Q: What is the target?

A: A molecular chaperone from Idiomarinaceae, possibly just one domain of it.

Q: And the site? Here are the starting sequences.

Target: MKTTVTAVAAATALMAGAAQAQQKIGVVDMMQIFQELPQREQISQKLQDEFEPRFQEMRQLEQKVQELRQKQERDQSIMSEQEKTQLNRQLEQVVAEAQLKNKALQEDTRRRQAEERNKLLGDVQQAINAIADAEGYDIVLQSNAVAFIKKDADLSDEVVERMKGGQ

Starting binder: MSEESRERLFEYLRRALRFNIYLRKEESDDDDDDDDDDDEEEEELLAAFERRLKKALKKSGIPPDDFWDLLELNNDLQDRLGDINS

Predicted starting complex, target first:
Amino acid sequence: MKTTVTAVAAATALMAGAAQAQQKIGVVDMMQIFQELPQREQISQKLQDEFEPRFQEMRQLEQKVQELRQKQERDQSIMSEQEKTQLNRQLEQVVAEAQLKNKALQEDTRRRQAEERNKLLGDVQQAINAIADAEGYDIVLQSNAVAFIKKDADLSDEVVERMKGGQ
Amino acid sequence: MSEESRERLFEYLRRALRFNIYLRKEESDDDDDDDDDDDEEEEELLAAFERRLKKALKKSGIPPDDFWDLLELNNDLQDRLGDINS
Repeated sequence: MKTTVTAVAAATALMAGAAQAQQKIGVVDMMQIFQELPQREQISQKLQDEFEPRFQEMRQLEQKVQELRQKQERDQSIMSEQEKTQLNRQLEQVVAEAQLKNKALQEDTRRRQAEERNKLLGDVQQAINAIADAEGYDIVLQSNAVAFIKKDADLSDEVVERMKGGQ
Repeated sequence: MSEESRERLFEYLRRALRFNIYLRKEESDDDDDDDDDDDEEEEELLAAFERRLKKALKKSGIPPDDFWDLLELNNDLQDRLGDINS
């Protein structure tokens, strides 16, 4: 009787050891996640509200430049030298203003879009980490690294749902 | 997004690109009459960018009909313009 009990215990320990060798691998499709996130539209509206007045200002400067150049071209034969000089100064001032504002606008839009993208990427990474911890995933790969994945290892829909719930 | 709104966004990008090229020319050292060859090169650049912009808009699985997508396209076009001129 005592010998049979010992043999069963040893067999159970061996089977428990073998089960611990498995790795759990998940996959996410980052393009799918970004396409489905409602935060993308909210950020887009936020940036549009921030920058639309500055784009309108650039359009007004463009129109002013066109008006001054058309006047210069159309009226040069009937203008005094003083009038030609004053018109050219006015054109130079508007062009200089446009150059400065255009450069600042390009820099600011790049910076703000990068800031919002990085913030959103950080939130997605936190959602991936939380899902991996809760569900016991050891590694999560991007979908472009794999040729095939079973549906239950694709975490993309779950990441999107967690991001919607974290609002 | 309506087709009218998409056409306005496309035209907005086109006008911004043309104005940016104009402003870059006004920054340069002036050299007056090399300009004939530069003007042809710039028109070819603009035509190439317009073809690439139309191709990118068709290739997108999501139309660039929101402001985020418009900014991404504008940044890409500005980078390509800078590469050609450098």

A: The site is helical, mixing greasy target residues such as L47, F55 and M58 with charged ones such as R40, E62 and R110. The binder meets it mainly through helices 1 and 3. All structures and binding changes here come from a prediction model, not from measurement.

Q: What does shortening two of the binder's acids, E26→D/E72→D, do?

A: E26 lies against target V95, and E72 forms a salt bridge with target R117. Computed binding goes down sharply, leaving no reliable pose. Aspartate keeps the charge but may lack the reach.

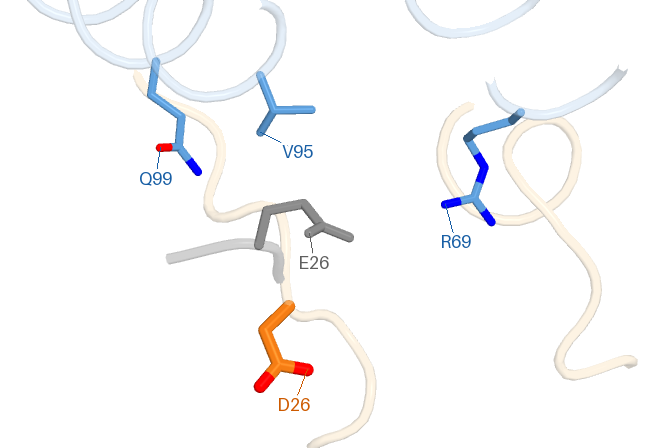
E26→D overlaid on the earlier pose near R69, V95 and Q99, with old side chains gray, new ones orange and target residues blue. Throughout, dashed lines are the polar contacts of just the one model drawn; the text counts only contacts that most of the models share.

Q: And Y22→I/W68→D?

A: Y22 touches target V65, R69 and V95, while W68 spreads over target I43, S44, L47 and Q113. The mutant ranks far worse and cannot be placed with confidence. Losing two rings and putting an acid against greasy residues could both contribute.

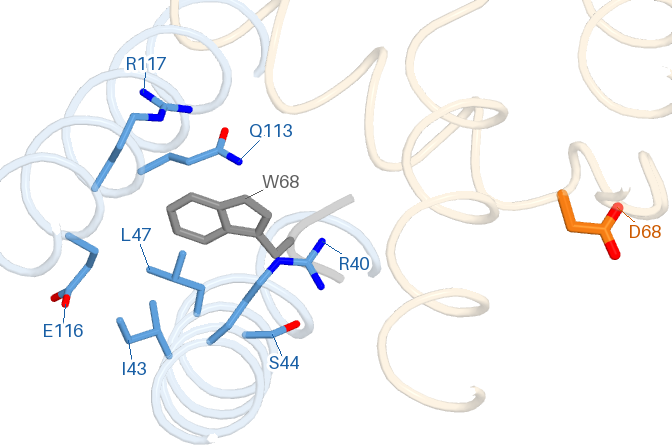
W68→D overlaid on the earlier pose near I43, L47 and Q113.

Q: What about L23→F/E26→V?

A: L23 nestles against target A98, Q99 and N102, close to where E26 meets V95. The pair is predicted to be damaging. The pose is uncertain, though a ring may be too bulky for leucine's place.

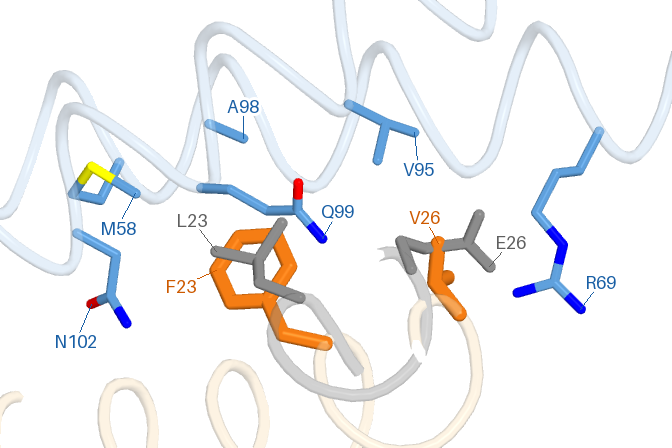
L23→F/E26→V near V95, A98, Q99 and N102.

Q: How does L71→I/N75→L fare in helix 3?

A: L71 rests on target T109 and Q113; N75 hydrogen-bonds to target R110 and Q113. Computed binding is about unchanged, so the starting design stays. I71 keeps both partners, and L75 lies along target Q106 and R110, perhaps making up in packing for the lost hydrogen bonds.

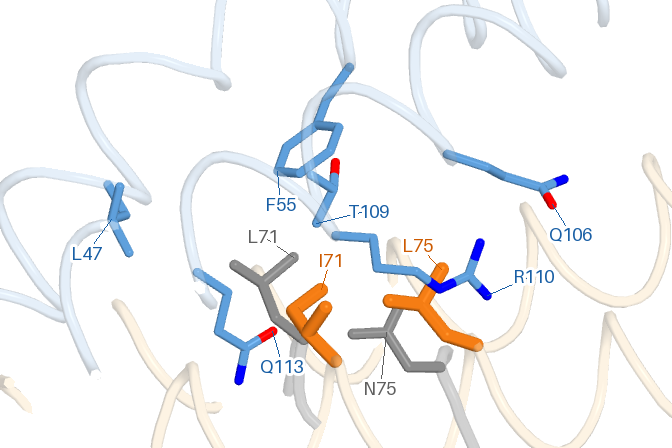
L71→I/N75→L near Q106, T109, R110 and Q113.

Q: What happens with F19→R/N20→K?

A: F19 sits among target M58, L61, E62, V65 and A98, while N20 grazes target N102 and Q106. This ranks far worse, with no dependable pose. A charge probably fits poorly in the ring's mostly hydrophobic patch.

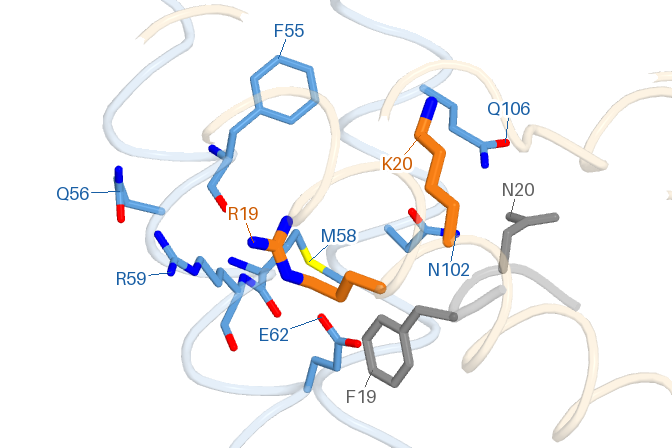
F19→R/N20→K overlaid on the earlier pose near M58, E62 and N102.

Q: And the uncharged edits Y12→T/F19→M?

A: Y12 leans on target F55, and F19 covers the patch around target M58. Computed binding goes down, and the pose is unsettled. Flexible methionine may replace a flat ring poorly, but the threonine could also be responsible.

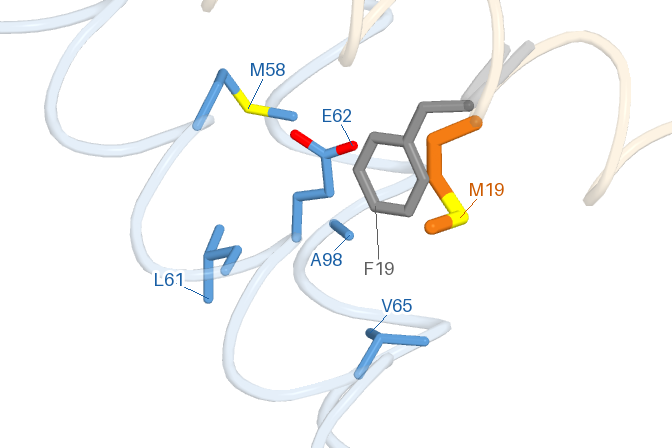
F19→M near M58, L61, V65 and A98.

Q: What of Y12→F/E26→D/L71→F/E72→I?

A: The old residues touch target F55, V95, T109 and R117, respectively. The set is predicted to be very damaging. Without a trustworthy pose, crowding at 71 and the loss of E72's salt bridge are only possibilities.

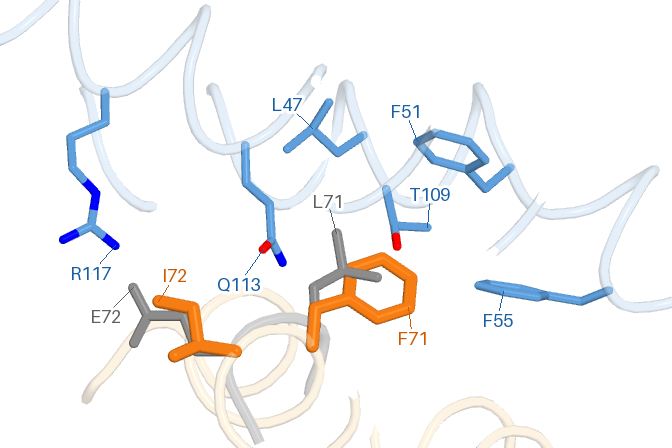
L71→F/E72→I near T109, Q113 and R117.

Q: How about F19→R/N20→A/E26→D/D79→K?

A: Besides the helix 1 contacts already described, this alters D79, which pairs with target R110. Computed binding goes down steeply, and no clear pose emerges. Arginine again replaces the F19 ring, and K79 would probably repel R110.

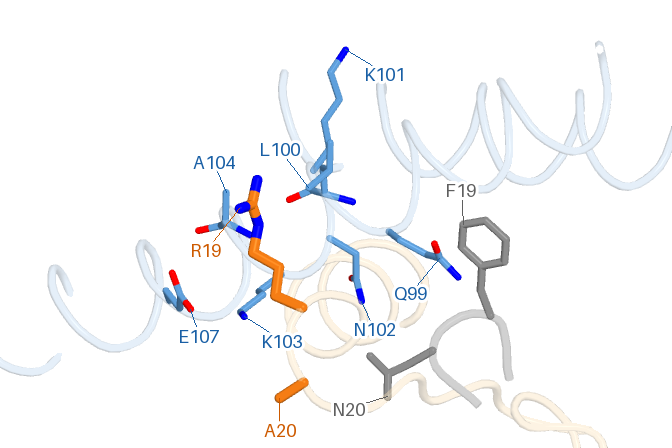
F19→R/N20→A overlaid on the earlier pose near Q99 and N102.

Q: And Y12→N/L57→K?

A: Y12 contacts target F55, whereas L57, in helix 2, has no lasting partner. The mutant ranks better and becomes the best design so far. The pose shifts, and N12 hydrogen-bonds to target Q48 and R59 while still touching F55. A small amide may suit these polar neighbors, although K57 could help indirectly.

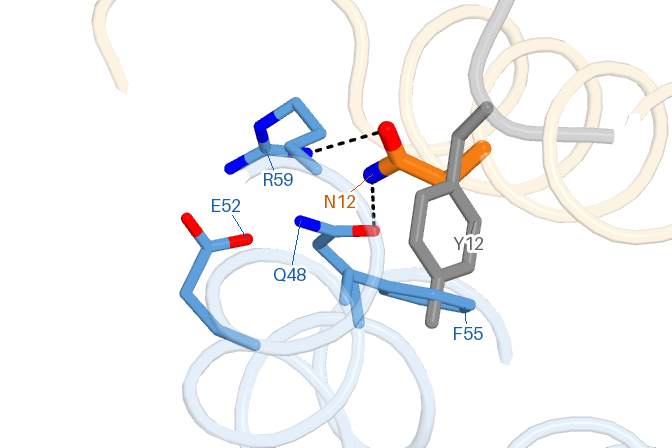
Y12→N near Q48, F55 and R59, with the old binder overlaid on the new pose.

Q: Building on that, what does S5→R/L13→F/R15→F/N75→L do?

A: S5 touches target Q45, and L13 target F55 and T109. R15 pairs with target E62 but sits near the like-charged R59; N75 now only brushes target R110 and Q113. Computed binding goes up, and all four edits are kept. In another shifted pose, R5 forms a salt bridge with target D49, F13 meets F55, F15 covers M58, R59 and E62, and L75 lies on R110. Added packing and better-placed charge plausibly share the credit.

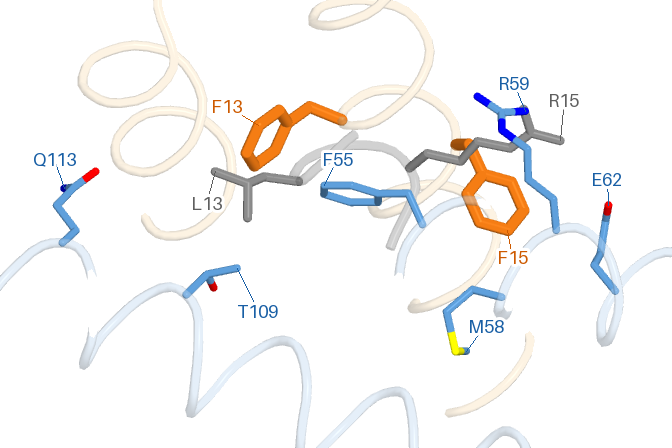
L13→F/R15→F near F55, M58, R59 and E62.

Q: What about R8→W/F19→I/E27→Q/D69→N?

A: R8 bonds to target E52 and Q56, F19 contacts target M58, E62 and A98, E27 skims target Q99, and D69 pairs with target R40. The mutant ranks far worse, its pose unresolved. Giving up two salt bridges along with the F19 ring may be too much.

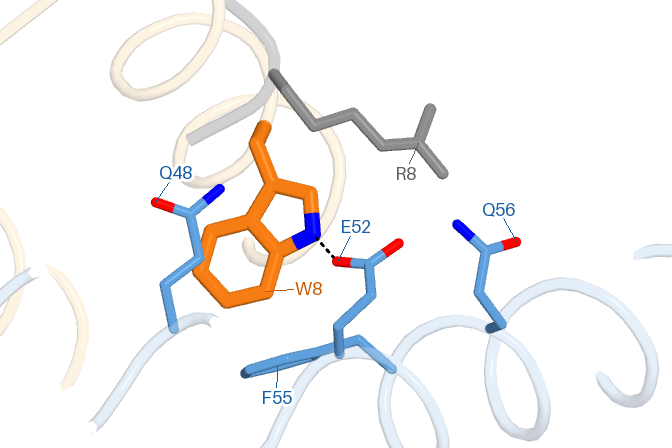
R8→W near Q48, E52, F55 and Q56.

Q: And D66→P/F67→Y, where the loop enters helix 3?

A: D66 pairs with target R40, and F67 tucks against target S44, L47, Q48 and F51. These edits are predicted to be damaging. P66 has no regular contact, and Y67 retains only S44 and L47. Proline removes the salt bridge, and the added hydroxyl may disturb the ring's fit.

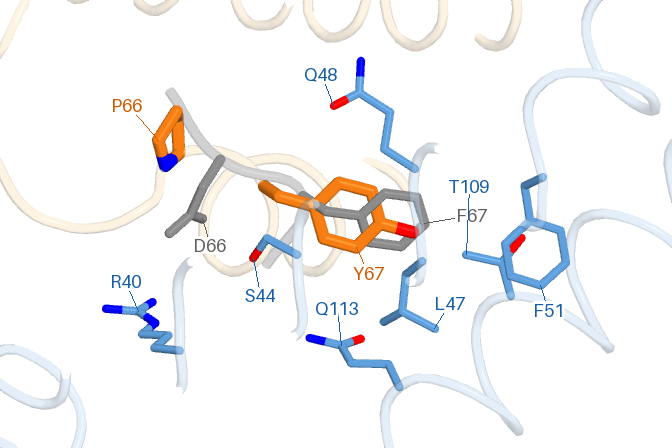
D66→P/F67→Y near R40, S44, L47 and F51.

Q: How do the conservative edits E11→D/F15→Y fare?

A: E11 has a backbone hydrogen bond with target R59, and F15 lies across target M58, R59 and E62. Computed binding goes down a long way. Those contacts survive, and Y15 even adds hydrogen bonds to M58 and E62. Binder R8 and F67 lose some contacts, but that hardly explains so large a drop.

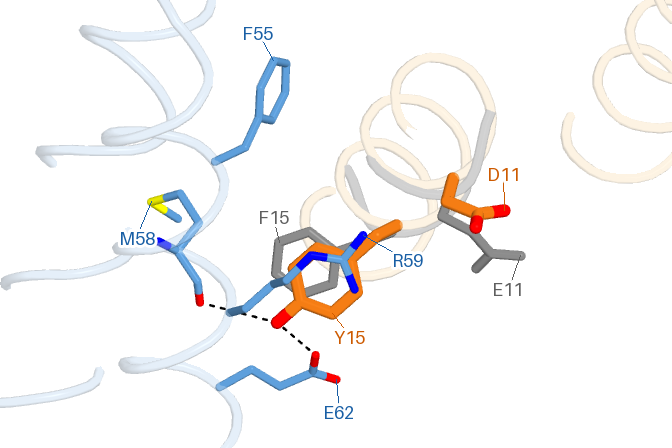
E11→D/F15→Y near M58, R59 and E62.

Q: What happens with R8→Q/E26→V/W68→L/N74→Y?

A: R8 pairs with target E52 but is close to R59, and E26 now pairs with target R69. W68 spans a broad area including target I43 and R117, while N74 has no stable partner. The mutant ranks better and is carried forward. Q8 and Y74 make only glancing contact, V26 stays on target V95, and L68 fits against target R40, I43 and S44. Relief of repulsion at R59 may help, and a smaller hydrophobic residue seems sufficient at 68, though no edit is isolated.

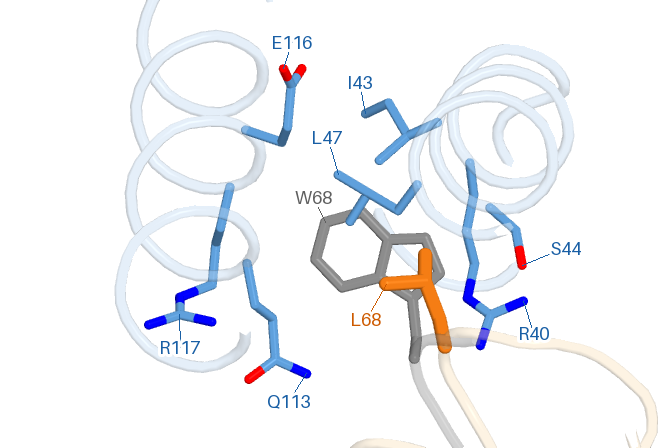
W68→L near R40, I43 and S44.

Q: And L77→F/G82→D?

A: Neither of these helix 3 residues touches the target consistently. The pair is predicted to be advantageous and joins the best design so far. The new residues also stay off the target, but binder E11 gains a salt bridge with target R59, and binder N20 a hydrogen bond with target Q106. Any effect is presumably indirect, perhaps through a steadier helix.

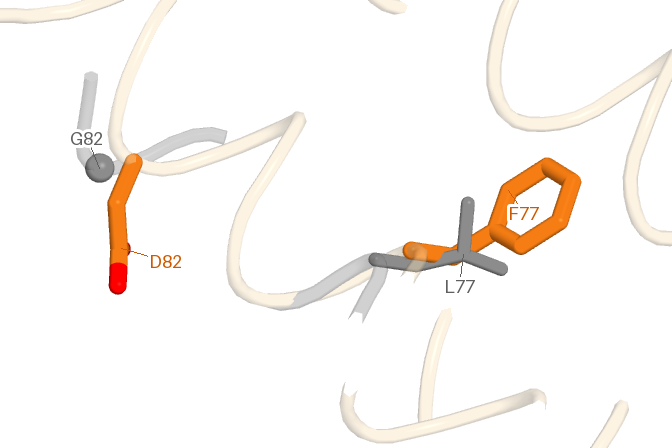
L77→F/G82→D, with no target residue close enough to draw.

Q: What does R6→S/E27→A do?

A: R6 has no persistent target contact, and E27 just grazes target Q99. Computed binding goes down. The edited positions' contacts are unchanged, yet the bonds just gained by E11 and N20 vanish. The old side chains may help hold helix 1 in position.

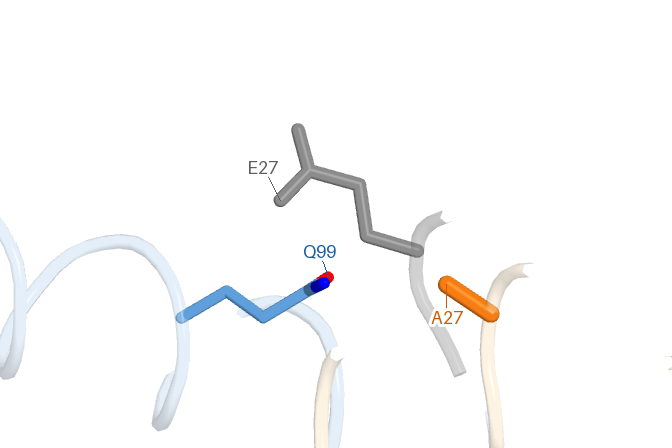
E27→A near Q99.

Q: And A16→F/F19→P/Y22→I/D69→E?

A: A16 touches target F55, F19 target M58, E62 and A98, and Y22 target V65; D69 pairs with target R40. The mutant ranks far worse. F16 reaches target L105 and Q106, but P19 keeps only E62, I22 leaves V65, and E69 loses the salt bridge. Proline probably also distorts helix 1.

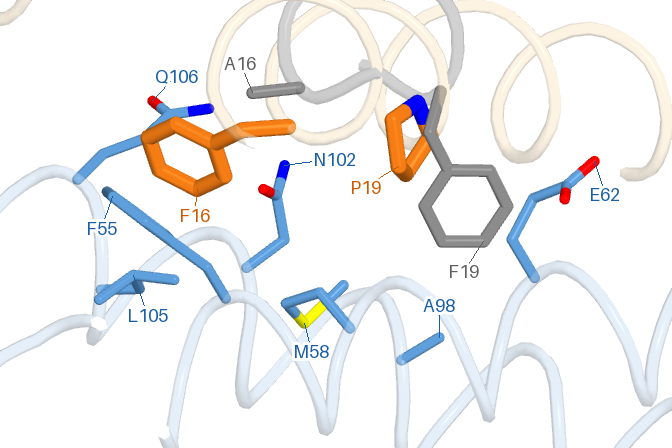
A16→F/F19→P near F55, M58, E62 and Q106.

Q: Which design is best overall?

A: The one carrying S5→R/R8→Q/Y12→N/L13→F/R15→F/E26→V/L57→K/W68→L/N74→Y/N75→L/L77→F/G82→D. It ranks far better than the start, with a confidently predicted interface.

Final binder: MSEERREQLFENFRFALRFNIYLRKVESDDDDDDDDDDDEEEEELLAAFERRLKKAKKKSGIPPDDFLDLLELYLDFQDRLDDINS

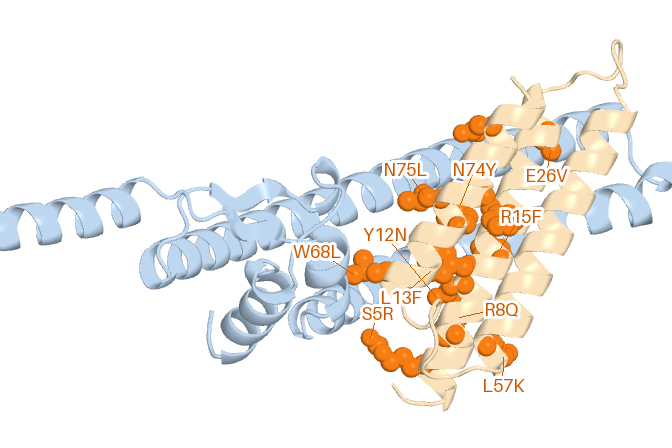
The final complex, with the target pale blue, the binder pale orange and side chains that differ from the start as orange spheres.

Q: So what does this target want from a binder?

A: The predictions favor a hydrophobic center with well-matched polar edges. On binder helix 1, that means phenylalanines at 13, 15 and 19 over target F55 and M58, with Y22 on V65 and L23 against A98. Around them, binder R5 and E11 pair with target D49 and R59, while the amides N12 and N20 supply hydrogen bonds.

On helix 3, they favor F67 against target L47 and F51, and leucines at 68, 71 and 75. Aspartates at binder 66, 69 and 79 meet target R40 and R110.

They disfavor replacing F19, as every mutant that does so ranks worse. Also suspect are an acid at 68, aspartate at 26, hydroxyls on the rings at 15 and 67, and removing the acids that face R40 and R110. Because these edits all come in combinations, each preference remains an inference.